Side-chain replacements in a nanobody against an AAA+ ATPase domain-containing protein

The target is an AAA+ ATPase domain-containing protein: MFTGTNTYIATSALQQAVNAAIVLEKPLLIKGEPGTGKTLLAQELANSLDTELIQWHIKSTTKAQQGLYEYDAVSRLRDSQLGDSRVNDVNNYIVKGKLWQAFEAAKRPVLLIDEIDKADIEFPNDLLLELDKMEFHVYETQQQVKAQIRPIVIITSNNEKEL

The starting nanobody, numbered sequentially along its chain, is: EVQLVESGGGLVQAGGSLRLSCAASGFTFSISVMYWYRQAPGKEREWVAAIDDRGITVYADSVKGRFTISRDNSKNTVYLQMNSLKPEDTAVYYCNVNRGRRVIVLDPYWGQGTQVTVSS

Structure prediction before any mutation:
Amino acid sequence: MFTGTNTYIATSALQQAVNAAIVLEKPLLIKGEPGTGKTLLAQELANSLDTELIQWHIKSTTKAQQGLYEYDAVSRLRDSQLGDSRVNDVNNYIVKGKLWQAFEAAKRPVLLIDEIDKADIEFPNDLLLELDKMEFHVYETQQQVKAQIRPIVIITSNNEKEL
Amino acid sequence: EVQLVESGGGLVQAGGSLRLSCAASGFTFSISVMYWYRQAPGKEREWVAAIDDRGITVYADSVKGRFTISRDNSKNTVYLQMNSLKPEDTAVYYCNVNRGRRVIVLDPYWGQGTQVTVSS
Repeated sequence: MFTGTNTYIATSALQQAVNAAIVLEKPLLIKGEPGTGKTLLAQELANSLDTELIQWHIKSTTKAQQGLYEYDAVSRLRDSQLGDSRVNDVNNYIVKGKLWQAFEAAKRPVLLIDEIDKADIEFPNDLLLELDKMEFHVYETQQQVKAQIRPIVIITSNNEKEL
Repeated sequence: EVQLVESGGGLVQAGGSLRLSCAASGFTFSISVMYWYRQAPGKEREWVAAIDDRGITVYADSVKGRFTISRDNSKNTVYLQMNSLKPEDTAVYYCNVNRGRRVIVLDPYWGQGTQVTVSS
């Protein structure tokens, strides 16, 4: 049970919300003004559980697919036209996203999705669907990526919008 | 507007049982995570139990095995069955709701509470 750390004092309400999120395997949404310690909570939780923290900083252009992976088809086509041997391994053109990193972690990681309110209106729903699925297919490599356990997800927002 | 009304509290002797109810309105109950908290005099409010929309339950260690949280979505009501009551269970019991369907939020919609007093 998370109760805070020597360097992070958590209110009773926050401690209970964190522990409910861990056990019920649901993301924890933390709303509040910038600089109020939301990122610190994620770091202290990861430290307390002796697991890694994976941070995904959300921007206005961020899409849920970027959390899975991106395939750089344009560079691969260009490299093929140039005769570059890198095209022989399609993995050279795959960029793993933060969800992929979390799903692969050997130990249940803490995944911080920072400032979700910066993305477009559709991003939160798309993200939550991918988190619920816990697996996805990489079409370019025919690889199936599947998590063994749902990551501990902390979502921050500077906005009071509901998810 | 969100409303939570607790009932069923009272005076009971140690070893006894009580069943608390929390009637809810003003939100979509069936998809919400419902909680029980308690606050003893001079102490901070502490979490007791939670139940999510799927019926999955979680309990504080101090009540595990003695208390059972349940819900009835047809009546928009969450219950706390308290068995083997001890004097240290004396507190005002509050229900609380997390209205987020797919996330846990810090949402301070609290009921008025119901007093439980366990005499030795």

All structures and binding outcomes described here are computed predictions, and none has been measured.

With the starting design as the parent, R99T with L106Y lowers predicted affinity for the target. In the parent, binder Arg99 forms a salt bridge with target Glu162, and binder Leu106 rests against target Leu14. Threonine gives up the charge and tyrosine may be too bulky, but the mutant has no reliable pose from which to judge either effect.

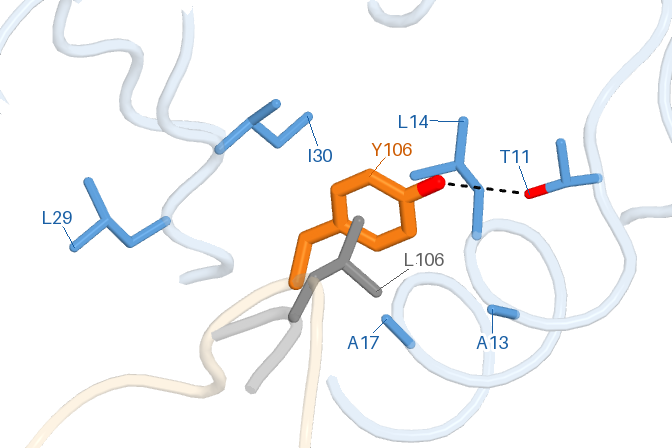
L106Y is shown near target Ala13, Leu14 and Ala17, with the old side chain in gray, the new one in orange and target residues in blue. Only one of the repeated predictions is pictured each time, with dashes for its possible hydrogen bonds; the description keeps to bonds found in a majority of the models.

Under D52K and R99F, predicted affinity goes down. The parent's Asp52 lies against target Leu24 and Lys26, so a lysine here would bring like charges together, while Phe99 cannot keep the salt bridge to target Glu162. Both explanations are inferences, since the mutant cannot be placed with confidence.

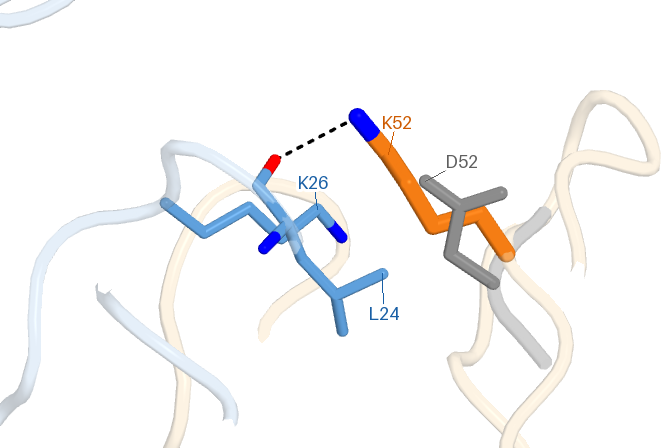
D52K is shown beside target Leu24 and Lys26.

The prediction for R54F with V105W is a probable loss in affinity. Removing binder Arg54 should relieve repulsion from target Lys26, but tryptophan may not fit where binder Val105 meets target Leu29. No dependable complex emerges, and the two effects cannot be separated.

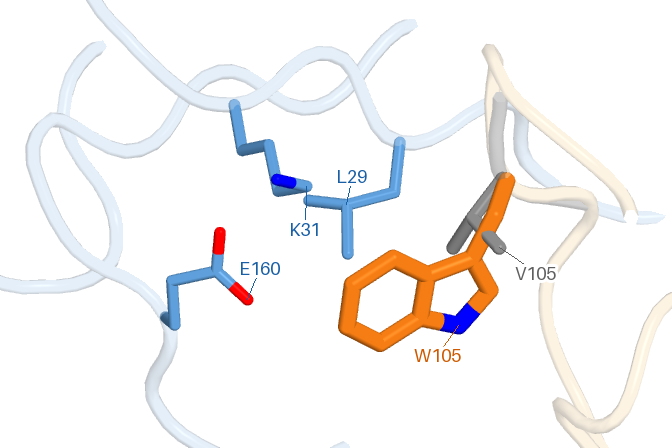
V105W is shown with target Leu29, Lys31 and Glu160.

If the binder carries V33L, it is expected to bind about as strongly as the parent. Valine and leucine at this CDR1 position both touch target Lys26, so the extra carbon appears to add little. Val33 is retained.

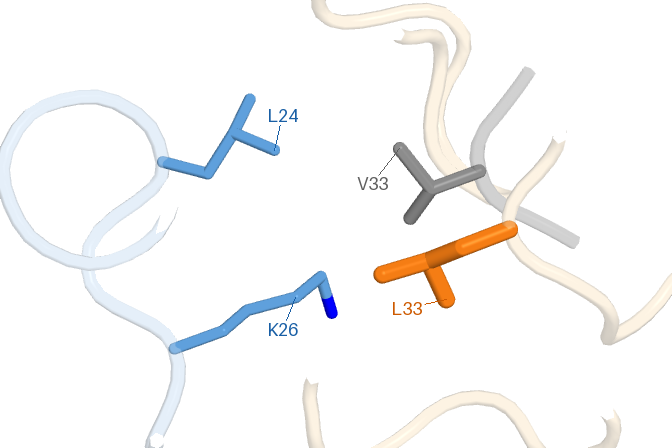
V33L is shown near target Leu24 and Lys26.

Relative to the parent, D53T with I56V lowers computed affinity. Threonine removes the charge that pairs binder Asp53 with target Lys26, and valine shortens binder Ile56 where it lies on target Leu24. Either loss could matter, and the mutant's binding geometry is uncertain.

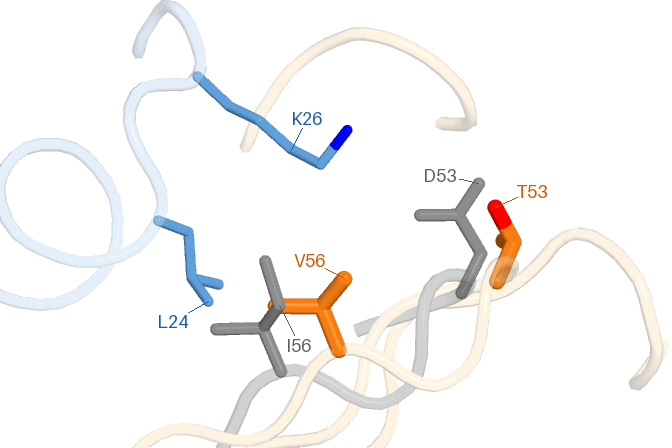
D53T and I56V are shown with target Leu24 and Lys26.

Under I104L, modelled affinity holds roughly steady. This CDR3 residue keeps its main-chain hydrogen bonds to target Pro27 and Leu29 and its contacts with Ala21, Lys26 and Leu28, while exchanging Ala17 for Ala20. The site seems to accept either isomer, and Ile104 stays.

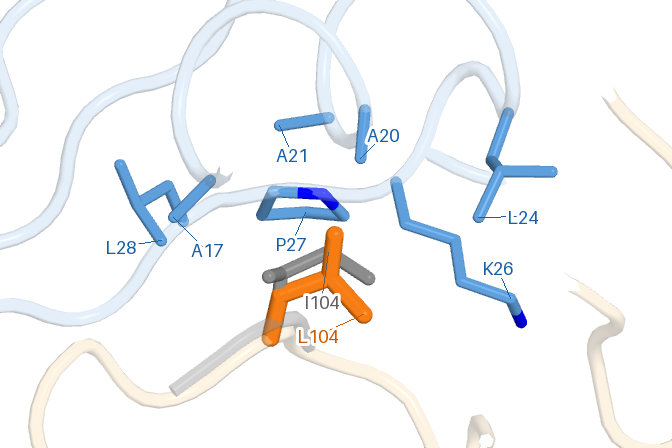
I104L is shown among target Ala17, Ala20, Ala21, Lys26, Pro27 and Leu28.

For R99P with R101G, the prediction is a probable gain in affinity. Pro99 loses the salt bridge to target Glu162 and makes no lasting contact, but the backbone of Gly101 hydrogen-bonds to target Lys26, which Arg101 only grazed. Proline's rigidity and glycine's freedom may together suit the shape of CDR3, and shedding positive charge near the lysine may also help. Both replacements pass into the new parent.

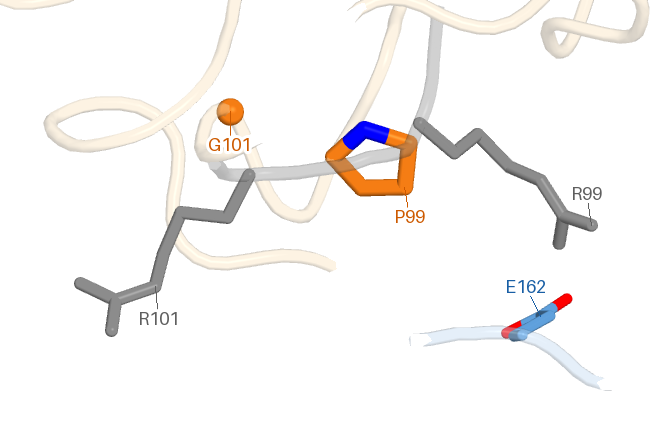
R101G and R99P are shown with target Glu162.

If this parent receives Y35V and R54E, it is predicted to bind less strongly. Neither residue at binder position 35 holds a steady contact. Binder Arg54, despite lying near the like charge of target Lys26, hydrogen-bonds to the backbone of target Leu24, whereas Glu54 finds no partner. Binder Gly101 also loses its bond to Lys26, and binder Arg102 leaves target Asn125 and Leu128, suggesting a wider disturbance.

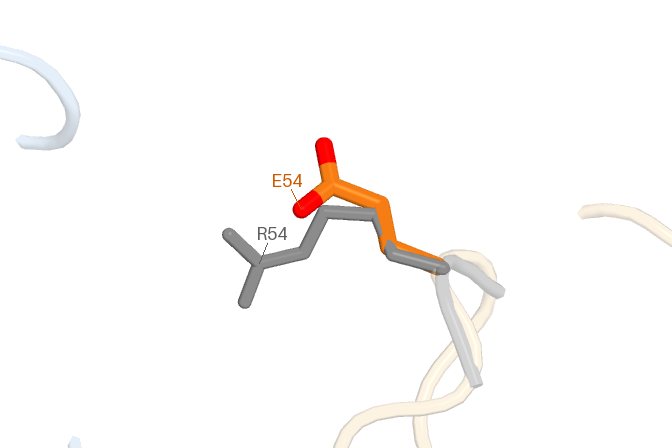
R54E is shown with the old binder laid onto the new pose and no target residue close enough to be drawn.

Against the same parent, A50N lowers predicted affinity. Binder Ala50 has no persistent contact, and Asn50 only brushes target Leu24. The contacts do not explain the loss.

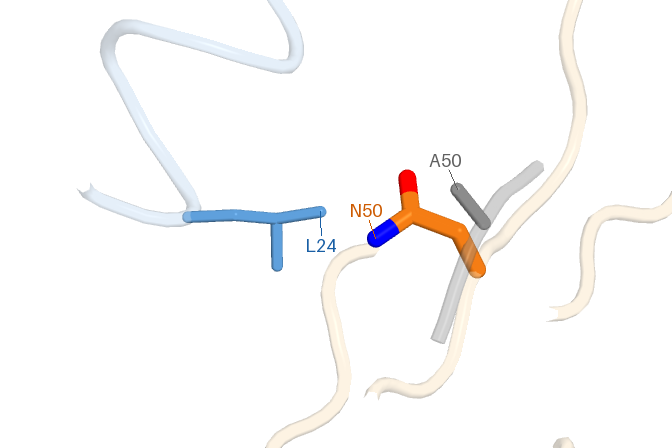
A50N is shown near target Leu24.

Under V58Y and P108Q, computed affinity goes up. Tyr58 lies against target Leu24, where valine touched both Val23 and Leu24, and Gln108 makes a hydrogen bond to the backbone of target Ala13 that proline could not donate. Binder Val33 and Tyr35 also reach Leu24, binder Trp110 takes over from Trp47 on target Gln16, and binder Asp52 leaves Leu24 and Lys26. The gain may come from this resettling as much as from either side chain, and both replacements are carried forward.

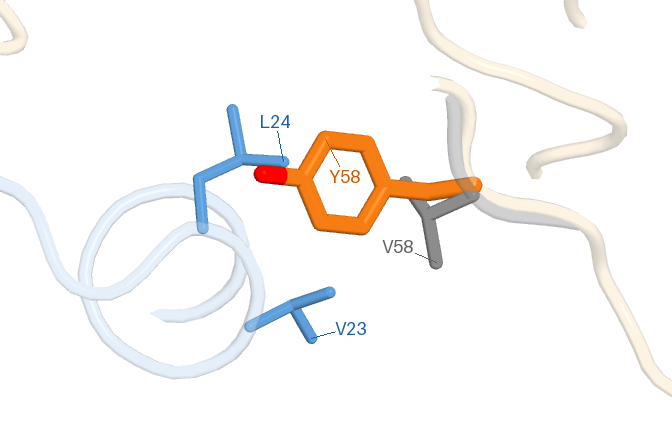
V58Y is shown with target Val23 and Leu24, with the old binder laid onto the new pose.

The prediction for G101I with R102M is a probable large loss in affinity, and no credible pose is found. The parent's Arg102 hydrogen-bonds to target Asn125 and leans on Leu128, and methionine could plausibly preserve only the nonpolar contact. Gly101 now barely reaches target Lys26, but a branched isoleucine may forbid a loop shape that glycine allows.

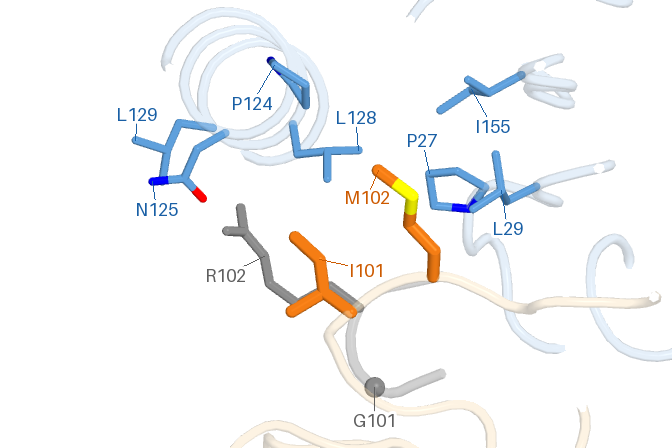
R102M and G101I are shown near target Pro27, Asn125 and Leu128.

If the parent is given V105L, it is expected to bind about as strongly. Leucine keeps the contact with target Leu29, while binder Val103 slips away from target Leu128. The longer side chain brings no evident advantage, and Val105 remains.

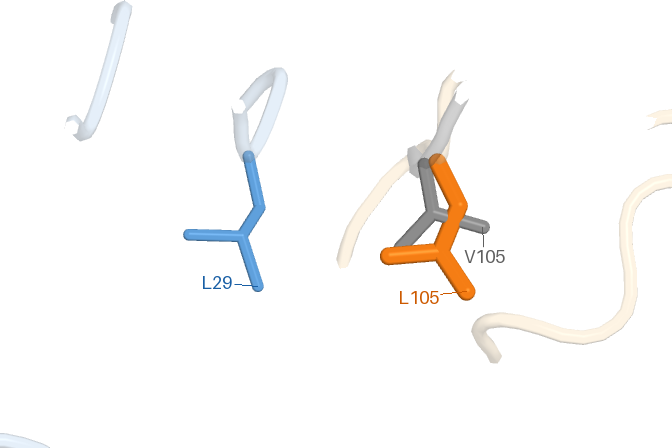
V105L is shown against target Leu29.

With the parent as the baseline, V105T with L106G lowers modelled affinity. Thr105 scarcely touches target Leu29, and Gly106 gives up target Leu14 for glancing contacts with Ala17 and Leu28. Binder Tyr37 gains a hydrogen bond to target Gln16, but binder Trp110 and Val33 lose Gln16 and Lys26, respectively. Reduced hydrophobic packing is a likely cause.

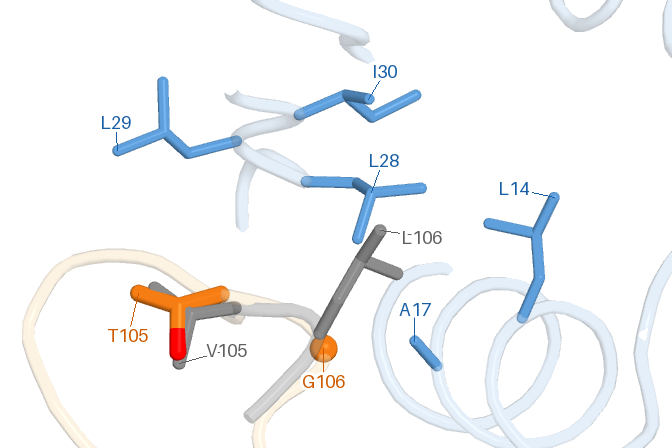
L106G and V105T are shown with target Leu14, Ala17, Leu28 and Leu29.

Under G101A and L106F, predicted affinity falls steeply, and the complex is no longer well defined. Phenylalanine may crowd the site where binder Leu106 meets target Leu14, and alanine may restrict the loop near target Lys26. Both ideas agree with the earlier Tyr106 and Ile101 mutants, although none of these replacements is tested alone.

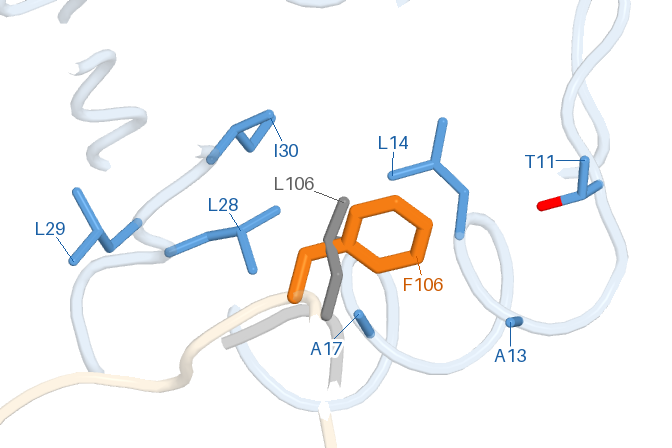
L106F is shown among target Ala13, Leu14, Ala17, Leu28 and Ile30.

For D53E, the prediction is a probable large gain in affinity. Aspartate and glutamate both form a salt bridge with target Lys26, but the additional methylene may let the pair form while the rest of the binder sits more comfortably. Binder Gly101 regains its backbone hydrogen bond to Lys26 and binder Trp47 reaches target Val23, although binder Tyr35 leaves target Leu24 and binder Arg54 again approaches the like charge of Lys26. The replacement is kept.

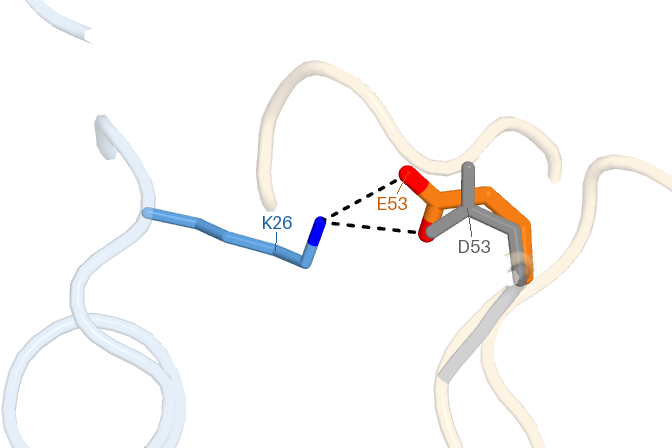
D53E is shown with target Lys26.

The best design combines D53E, V58Y, R99P, R101G and P108Q, has a confidently modelled interface and is predicted to bind far more strongly than the starting nanobody. Its sequence is: EVQLVESGGGLVQAGGSLRLSCAASGFTFSISVMYWYRQAPGKEREWVAAIDERGITYYADSVKGRFTISRDNSKNTVYLQMNSLKPEDTAVYYCNVNPGGRVIVLDQYWGQGTQVTVSS

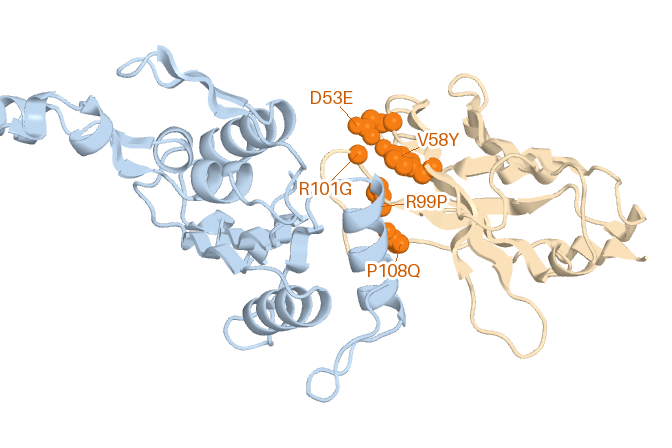
The final complex is shown with the target in pale blue, the binder in pale orange and the side chains that differ from the start as orange spheres.

The predictions favor a binder whose CDR3 pairs with the backbone of target Pro27 and Leu29 and presents aliphatic side chains from position 103 to 106. Binder Val103 meets target Pro27, Leu29, Leu128 and Leu163, Ile104 lies between the target's helical alanines and Leu28, Val105 covers Leu29, and Leu106 reaches Leu14 and Ala17. Leucine is tolerated at 104 and 105. Beside this stretch, binder Arg102 holds target Asn125 and Leu128, while the binder's aromatic Tyr35, Tyr37, Trp47, Tyr58 and Trp110 line the target helix from Gln16 to Leu24.

Around target Lys26, the predictions favor an acid at binder position 53, with glutamate over aspartate the only gain traced to a single replacement. Gly101 is favored together with Pro99, and Tyr58 together with Gln108, although Gln108 shows no steady contact in the final complex. Best avoided are asparagine at 50 and, on the less direct evidence of paired replacements, aromatic residues at 105 or 106, loss of hydrophobic bulk at those positions, lysine at 52, and the removal of Gly101, Arg102 or even the seemingly ill-placed Arg54.